Engineer: Which surface does this antibody Fv cover on its target, a DUF3224 domain-containing protein from an unclassified Pseudogymnoascus?

Target: MPSPTTHTLSSPGKLQSWDEDRTITTTPRVTPASVKFALPELSSSLHSSYLMTYLPSGDASFIFTDVITSSAPAEQSKGFLGQEGSFVTQGKGTFEAKSYTVQGQFEIVEGTGTGGLQGIQGSGVFRSKPTETDKGSVEYSFEVKLPQ

Starting Fv: VH: EVQLQESGPSLVKPSQTLSLTCSVTGDTIDVKYWSWIRKFPGNKLEYMGYIRNSGSTFYHPSLKSRISITRDTSKNQYYLQLNSVTTEDTATYYCASNGPEVWGAGTTVTVSS VL: DIVLTQSPATLSVTPGDSVSLSCRASQSVIFFLHWYQQKSHESPRLLIKYAYYRESGIPSRFSGSGSGTDFTLSINSVETEDFGMYFCQQLFDLPYTFGGGTKLEIK

The two are predicted to dock like this:
């Protein structure tokens, strides 16, 4: 049986909400954040649960868990491998205050795939990728496999 | 989507307590906190504070000694209490989801003797 | 508190004109800036969140740009229903604060 094909997928992430409790004043500052993105090129949504650690510079290091939920393909989008379903990723990243940029990497938590994404495995990255019309844009990239 | 509606008195005398209710209907899955905002005569907007689903609050520092925001989840309501009002508290009061995202219709409160 | 200064205070335009409204922050808010529209006798309506992203149901003639301290709301080809007040708001640091507003009115 040939090995499952690795698929490379990407989408810009459009920020939908960023909720972080700014009343936390404890030093060193460690705050949870709940962040949502739309991944329109993949007909998917992404809900991130971050734990942010801030340095005095305003830079941050964070760990996170993401739930990615894919809808049926749209007319202008193949969706996430043409499938409806969800999966969970975990990873870490950094925020650089001077440039207002993020980057990070993650792996799919094995066994978390649902629906058409059952058995999904792989990893991904994200990084800031500003455009003329969206200076806050972040690009998500996935390298994934589905069992046949 | 969430819907919000303010209710309460339209006239309050100086030194009394202003009490308003925000009634919440519709889908609240994306709401993380519940805000009160007011708009003074002259179009100045002030973010008064919020209550989170956890019960944690934030109050504007200028109001902190006089303001209370509370919630009754069994009634799908949250409340603003502002003590010791003066004529400077005359404003249109809005409840809102999040920071805000969806606004209530607003209720005008006049503080006058 | 972070102060937001909106300019101009009033824009008088003819339907079909394209306009830009400015919001300047006293310190960086990165891109944690929202734009609201308030028409006469209505509550405010969220137009643009996080500097760039139109809320669902907002026409594509509205767009946002900028970052840090300088932000712009652009309206391409103003329509008669667009007249009213426009406010910016920062959501970077508590207390959240609003700009003083720009009135868009018919010439």
């Amino acid at each position: 049986m040939p090995s499952p094909t690795t698929h490379t997928l990407s989408s810009p992430g459009k920020l939908q909400s960023w909720d972080e409790d700014r009343t936390i004043t404890t030093t060193p500052r460690v705050t949870p954040a709940s962040v949502k993105f739309a991944l329109p090129e993949l007909s998917s949504s992404l809900h991130s649960s971050y734990l942010m650690t801030y340095l005095p510079s305003g830079d941050a290091s964070f760990i996170f868990t993401d739930v990615i939920t894919s809808s049926a393909p749209a007319e202008q989008s193949k969706g996430f491998l043409g499938q409806e379903g969800s999966f969970v990723t975990q990873g870490k990243g950094t925020f650089e205050a001077k440039s207002y940029t993020v980057q990070g990497q993650f792996e799919i938590v094995e066994g978390t795939g649902t629906g058409g994404l059952q058995g999904i495995q792989g990893s991904g990255v994200f990084r800031s990728k500003p455009t003329e019309t969206d200076k806050g844009s972040v690009e998500y990239s996935f390298e994934v496999k589905l069992p046949q | 989507e969430v819907q919000l509606q303010e209710s309460g008195p339209s006239l309050v005398k100086p030194s009394q307590t202003l009490s308003l209710t925000c009634s919440v209907t519709g889908d609240t899955i994306d709401v993380k906190y519940w805000s009160w905002i007011r708009k003074f005569p002259g179009n100045k907007l002030e973010y008064m504070g919020y209550i989170r689903n956890s019960g944690s609050t934030f109050y504007h520092p200028s109001l902190k000694s006089r303001i209370s925001i509370t919630r009754d989840t069994s009634k799908n309501q949250y409340y603003l209490q502002l003590n010791s009002v003066t004529t400077e508290d005359t404003a249109t009061y809005y409840c809102a989801s999040n920071g805000p995202e969806v606004w209530g219709a607003g209720t005008t409160v006049t503080v006058s003797s | 508190d972070i102060v937001l200064t909106q300019s101009p205070a009033t824009l008088s335009v003819t339907p079909g004109d394209s306009v830009s409204l400015s919001c300047r922050a006293s310190q960086s808010v990165i891109f944690f800036l929202h734009w609201y529209q308030q028409k006469s006798h209505e509550s405010p309506r969220l137009l643009i969140k996080y500097a760039y992203y139109r809320e669902s149901g907002i026409p594509s003639r509205f767009s946002g740009s900028g970052s840090g301290t300088d932000f712009t709301l652009s309206i391409n080809s103003v329509e008669t229903e667009d007249f009213g007040m426009y406010f910016c708001q920062q959501l970077f640091d508590l207390p959240y604060t609003f700009g003083g507003g720009t009135k868009l009115e018919i010439k």

Analyst: It covers the strand from Lys14 to Asp19, the following loop through Thr23, nearby Ser34, Lys36 and Tyr100, and the loop around Asp134. Binder residues carry HC or LC for heavy or light chain, numbered sequentially along each; all others are the target's. Every structure and outcome here is computed, not measured.

Engineer: Where does a variant with HC D30L and R52Y plus LC Y52W and Y53P stand against the start?

Analyst: Far behind in predicted binding, with no reliable pose. It gives up salt bridges from HC Asp30 to Lys36 and HC Arg52 to Asp19, and replaces CDR-L2 tyrosines that touch Asp134. The start remains the parent, our best design so far.

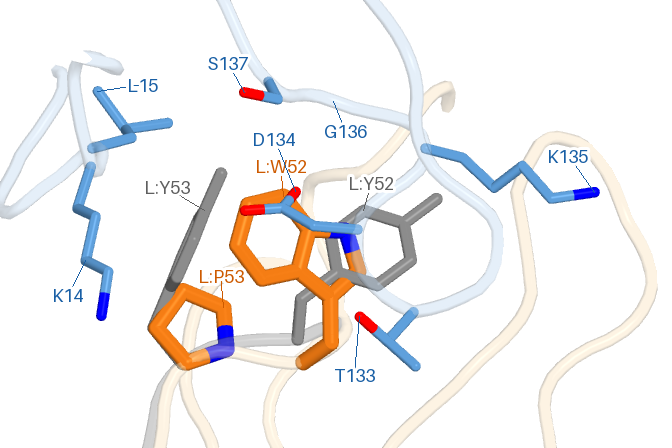
LC Y52W and Y53P, overlaid on the parent's pose near target Lys14 and Asp134, with old side chains gray, new ones orange and target residues blue. Dashes in these pictures mark polar contacts in a single prediction; the text counts only contacts that most of the models share.

Engineer: Any benefit from HC P100A with LC I30G, F31I and Y52A?

Analyst: None; they are a large predicted liability, leaving placement uncertain. HC Pro100 has no steady contact, but the LC swaps shrink side chains resting against Tyr100, Gly136 and Asp134, possibly removing too much packing together.

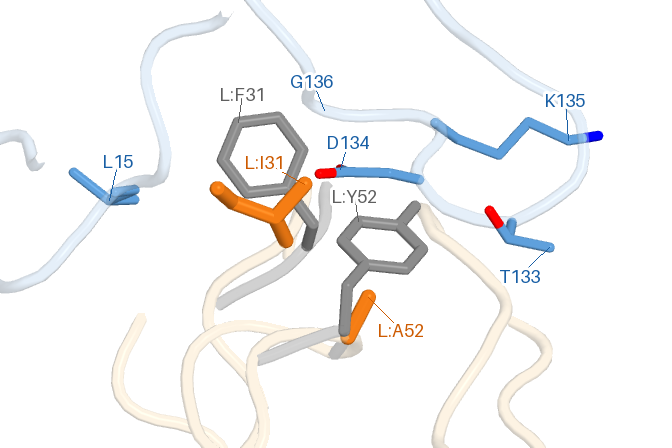
LC Y52A and F31I, overlaid on the parent's pose near target Asp134 to Gly136.

Engineer: Can HC G99N with LC F31I, Y52K and F92E be considered beneficial?

Analyst: Yes, predicted binding improves, making this the parent. LC Lys52 turns tyrosine's packing into a salt bridge with Asp134, although LC Tyr53 loses that residue. In CDR-L3, LC Glu92 forms a salt bridge with Arg22, where phenylalanine offered a backbone hydrogen bond. HC Asn99 in CDR-H3 newly hydrogen-bonds to Ser17, while LC Ile31 leaves Gly136 and grazes Leu15. Charge pairing plausibly helps, but no swap is isolated.

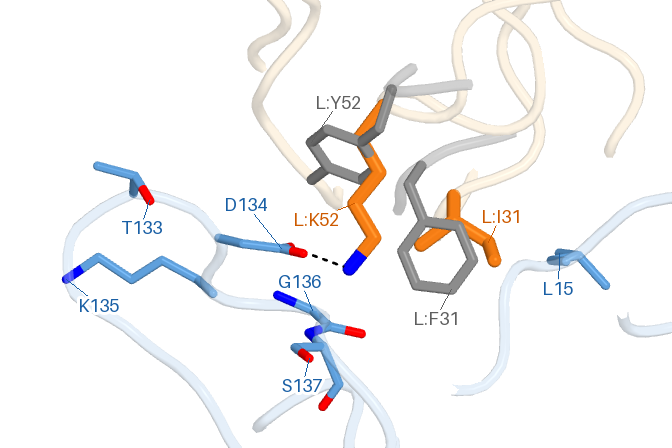
LC Y52K and F31I beside target Leu15, Asp134 and Gly136.

Engineer: Are HC I29K and Y33K with LC I30G and Y96F bad news?

Analyst: No, good news in the prediction, and all carry forward into the new parent. In CDR-H1, HC Lys33 forms a salt bridge with Asp19, which tyrosine only brushed. LC Gly30 largely releases Tyr100, and neighboring LC Ile31 takes over, adding packing and a backbone hydrogen bond. LC Leu91 gains a backbone hydrogen bond to Arg22, while HC Asn99 and LC Ser28 lose their hydrogen bonds. HC Lys29 and LC Phe96 touch little or nothing.

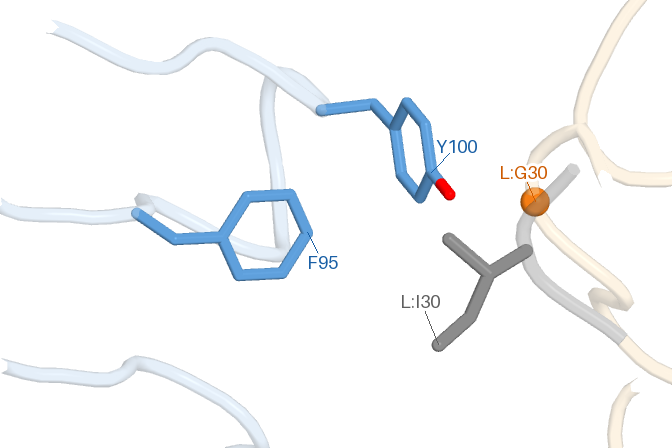
LC I30G beside target Phe95 and Tyr100.

Engineer: Where do HC K32G and LC F32Y, Y50F and F96L leave us?

Analyst: Far behind the parent in modelled binding. HC Lys32's contact with Asp19 disappears, and the Fv relocates toward Gly119 and Pro147. In the parent, LC Phe32 and LC Tyr50 both lie against Trp18, the tyrosine also hydrogen-bonding to its backbone. Removing that hydroxyl may loosen this anchor.

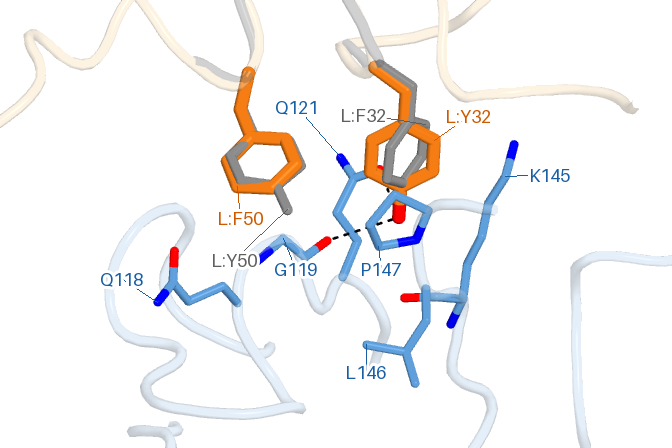
LC F32Y and Y50F near target Gly119 and Pro147, with the parent overlaid on the new pose.

Engineer: Is anything gained from HC Y50F with LC I31R, F32L and L91A?

Analyst: No, the predicted loss is large, and no pose is dependable. HC Tyr50 only skims Thr23, so the likelier cost is disturbing LC Ile31 at Tyr100, LC Phe32 at Trp18 and LC Leu91 at Arg22.

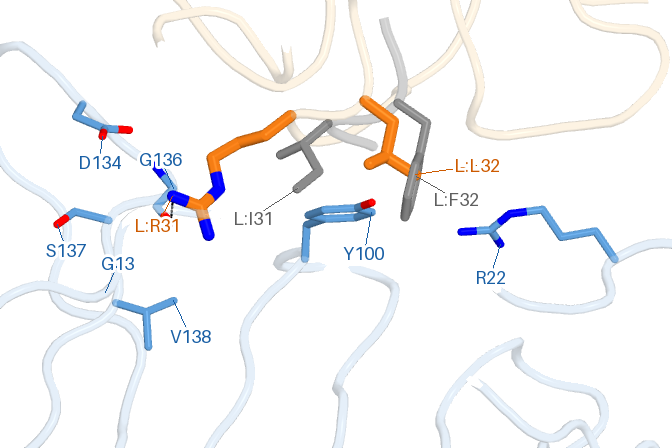
LC I31R and F32L near target Arg22, Tyr100 and Asp134.

Engineer: Do HC K33Y and N98D with LC G30I and K52Y help engagement?

Analyst: No, they are predicted to be detrimental, though less drastically. Restoring the tyrosines removes the lysine salt bridges to Asp19 and Asp134, and HC Asp98 brings negative charge near Asp19. LC Ile30 regains Tyr100 as LC Ile31 loses it. This fits a preference for positive partners at those aspartates.

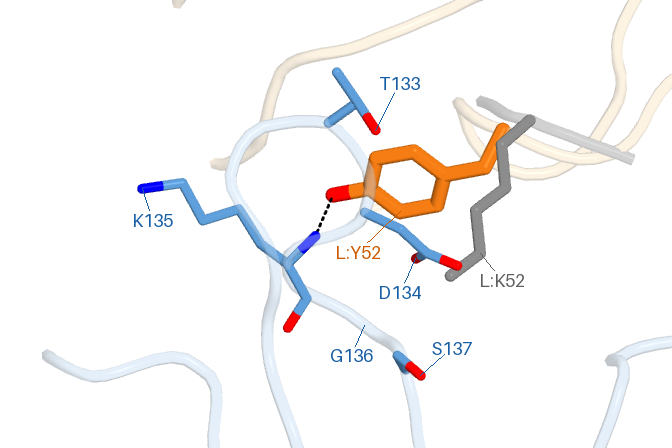
LC K52Y beside target Asp134, Lys135 and Gly136.

Engineer: Should HC K33H with LC G30W, Y50S and Y53I worry us?

Analyst: Yes, predicted binding falls sharply, with no trustworthy placement. Mostly neutral histidine is a poor substitute opposite Asp19, and tryptophan adds bulk near Tyr100. CDR-L2 also loses the rings covering Lys14 through Trp18.

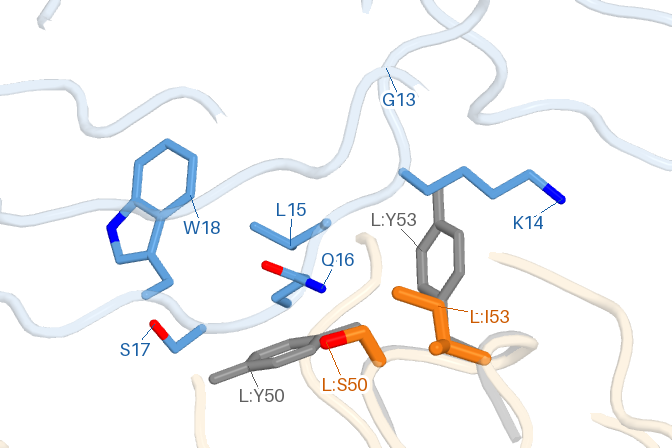
LC Y53I and Y50S, overlaid on the parent's pose along target Lys14 to Trp18.

Engineer: How do HC Y50P and LC I31L, Y53F and L91I compare with the parent?

Analyst: They are predicted to trail far behind. LC Phe53 still covers Lys14 and Leu15, and HC Pro50 still skims Thr23. But LC Leu31 and LC Ile91 lose the backbone hydrogen bonds to Tyr100 and Arg22, suggesting that side-chain branching matters. A new salt bridge from HC Arg52 to Asp21 does not compensate.

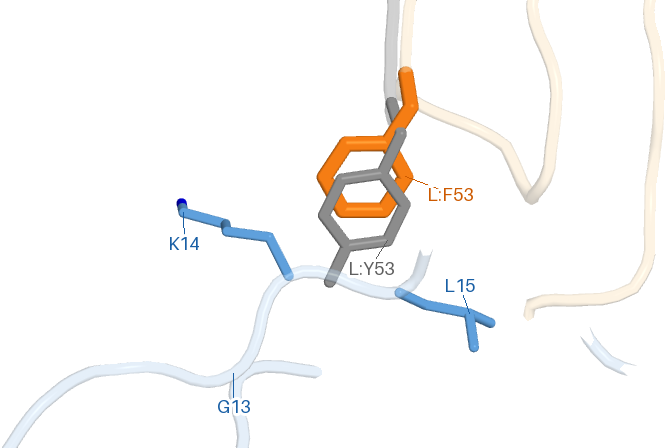
LC Y53F beside target Lys14 and Leu15.

Engineer: Any advantage in HC K32N and F58Q with LC K52E and Y53W?

Analyst: None; the modelled penalty is heavy and the pose unresolved. LC Glu52 would put negative charge where lysine pairs with Asp134, probably repelling it. The other swaps alter packing against Asp19, Thr23, Lys14 and Leu15.

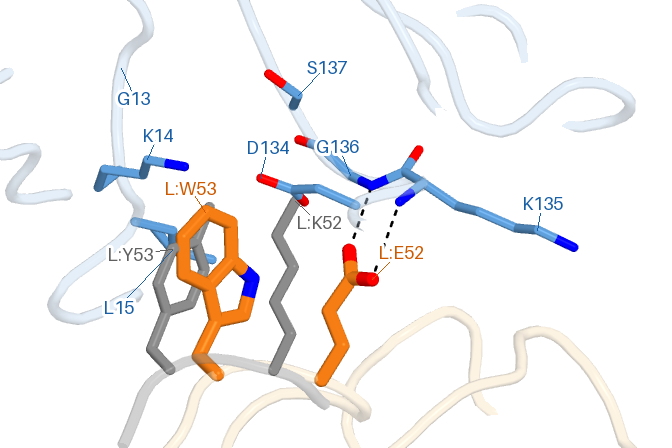
LC Y53W and K52E near target Lys14, Leu15 and Asp134.

Engineer: Are HC R52K and LC L91E, E92Y and L94Y favorable?

Analyst: No, strongly detrimental in the prediction, with no convincing pose. The LC swaps rework the CDR-L3 hold on Arg22 and Thr23, removing the acid at LC position 92. HC Lys52 keeps a positive charge for Asp19, but has shorter reach than arginine.

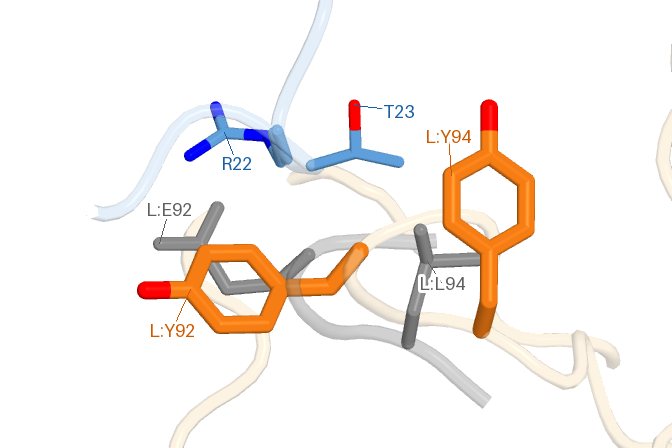
LC L94Y and E92Y beside target Arg22 and Thr23.

Engineer: Do HC K32T and LC G30D, F32R and K52E spell trouble?

Analyst: Yes, a large predicted setback, without a settled pose. The charge facing Asp134 is reversed again, arginine replaces the ring against Trp18, an acid appears near Tyr100, and threonine shortens the side chain touching Asp19. Their individual costs cannot be separated.

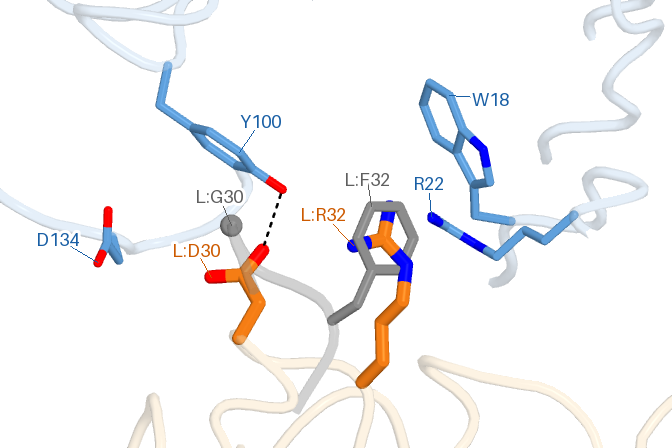
LC F32R and G30D near target Trp18, Arg22 and Tyr100.

Engineer: Where does the step with HC K33R and R52Y plus LC G30S and E92K land?

Analyst: Far below the parent in expected binding, and the Fv cannot be placed reliably. HC Arg33 stays positive and LC Ser30 is small, but HC Tyr52 cannot form a salt bridge with Asp19, and LC Lys92 would likely repel Arg22.

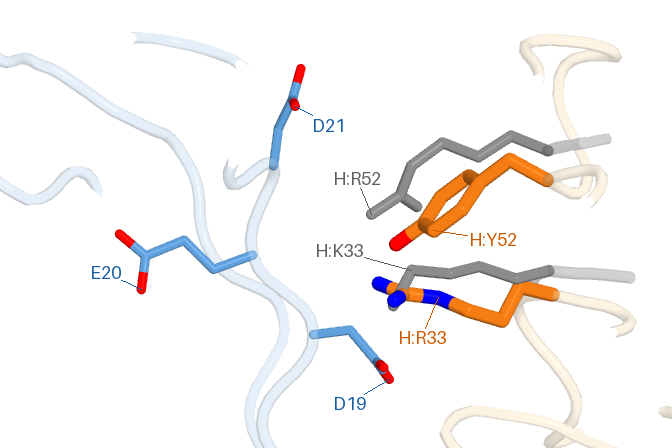
HC R52Y and K33R beside target Asp19 to Asp21.

Engineer: Is there any benefit in HC Y50F with LC I31N, Y53D and F96L?

Analyst: No, they are a major predicted liability. LC Asn31 only grazes Tyr100, and LC Asp53 hydrogen-bonds to Gln16 but abandons Leu15. HC Phe50 gains Thr23 as HC Phe58 loses it, while LC Leu96 and LC Leu91 lose their light touch and backbone hydrogen bond, respectively, at Arg22. Polar replacements seem to cost useful nonpolar packing.

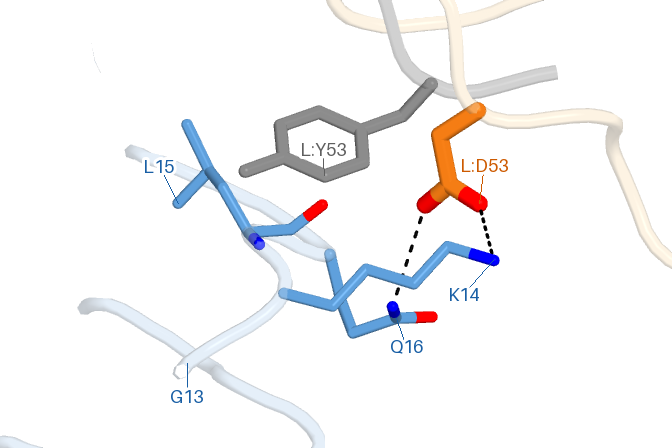
LC Y53D beside target Lys14 to Gln16.

Engineer: Can LC G30S, I31L, L91I and L94G count as helpful?

Analyst: No, they are predicted to be very harmful, leaving the pose undetermined. I31L and L91I again disturb the residues holding Tyr100 and Arg22, and glycine removes LC Leu94's packing against Arg22 and Thr23.

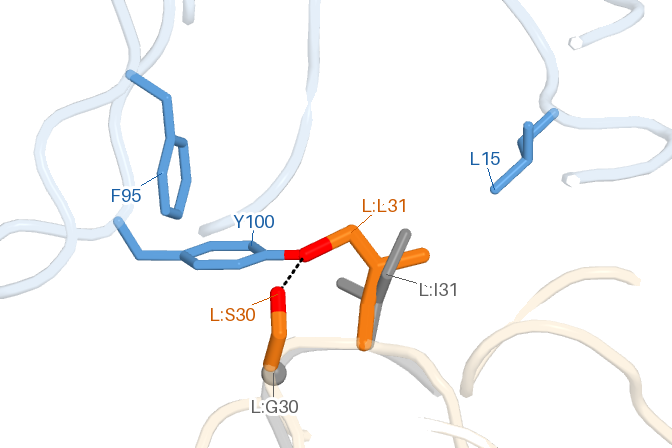
LC I31L and G30S near target Leu15, Phe95 and Tyr100.

Engineer: Which design is best overall?

Analyst: The parent from step four, carrying HC I29K, Y33K and G99N and LC I30G, F31I, Y52K, F92E and Y96F. It is predicted to bind far better than the start, with moderate confidence in its interface.

Final Fv: VH: EVQLQESGPSLVKPSQTLSLTCSVTGDTKDVKKWSWIRKFPGNKLEYMGYIRNSGSTFYHPSLKSRISITRDTSKNQYYLQLNSVTTEDTATYYCASNNPEVWGAGTTVTVSS VL: DIVLTQSPATLSVTPGDSVSLSCRASQSVGIFLHWYQQKSHESPRLLIKYAKYRESGIPSRFSGSGSGTDFTLSINSVETEDFGMYFCQQLEDLPFTFGGGTKLEIK

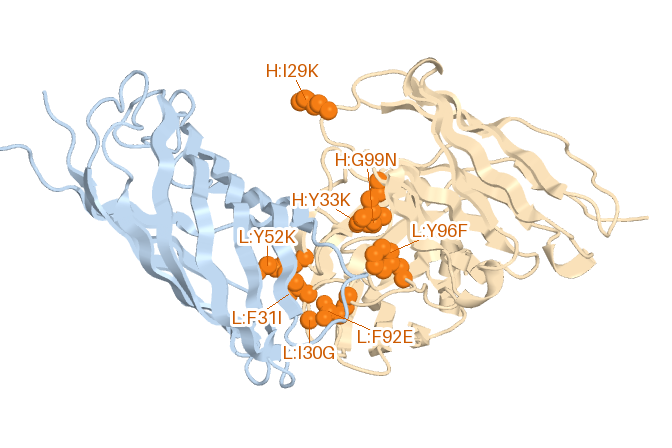
The final complex, with the target pale blue, the binder pale orange and side chains changed from the start as orange spheres.

Engineer: What does this target want from a binder?

Analyst: Swaps came in groups, so single-position preferences are inferences. The predictions favor matched charges: HC Lys33 and HC Arg52 for Asp19, LC Lys52 for Asp134, LC Glu92 for Arg22, and HC Asp30 for Lys36. They favor aromatic LC Phe32, LC Tyr50 and LC Tyr53 along Lys14 to Trp18, and LC Ile31 beside a small LC Gly30 at Tyr100. LC Leu91, LC Leu94 and HC Phe58 suit the Arg22 and Thr23 loop. They argue against reversing those charges, stripping those rings, or assuming leucine and isoleucine are interchangeable.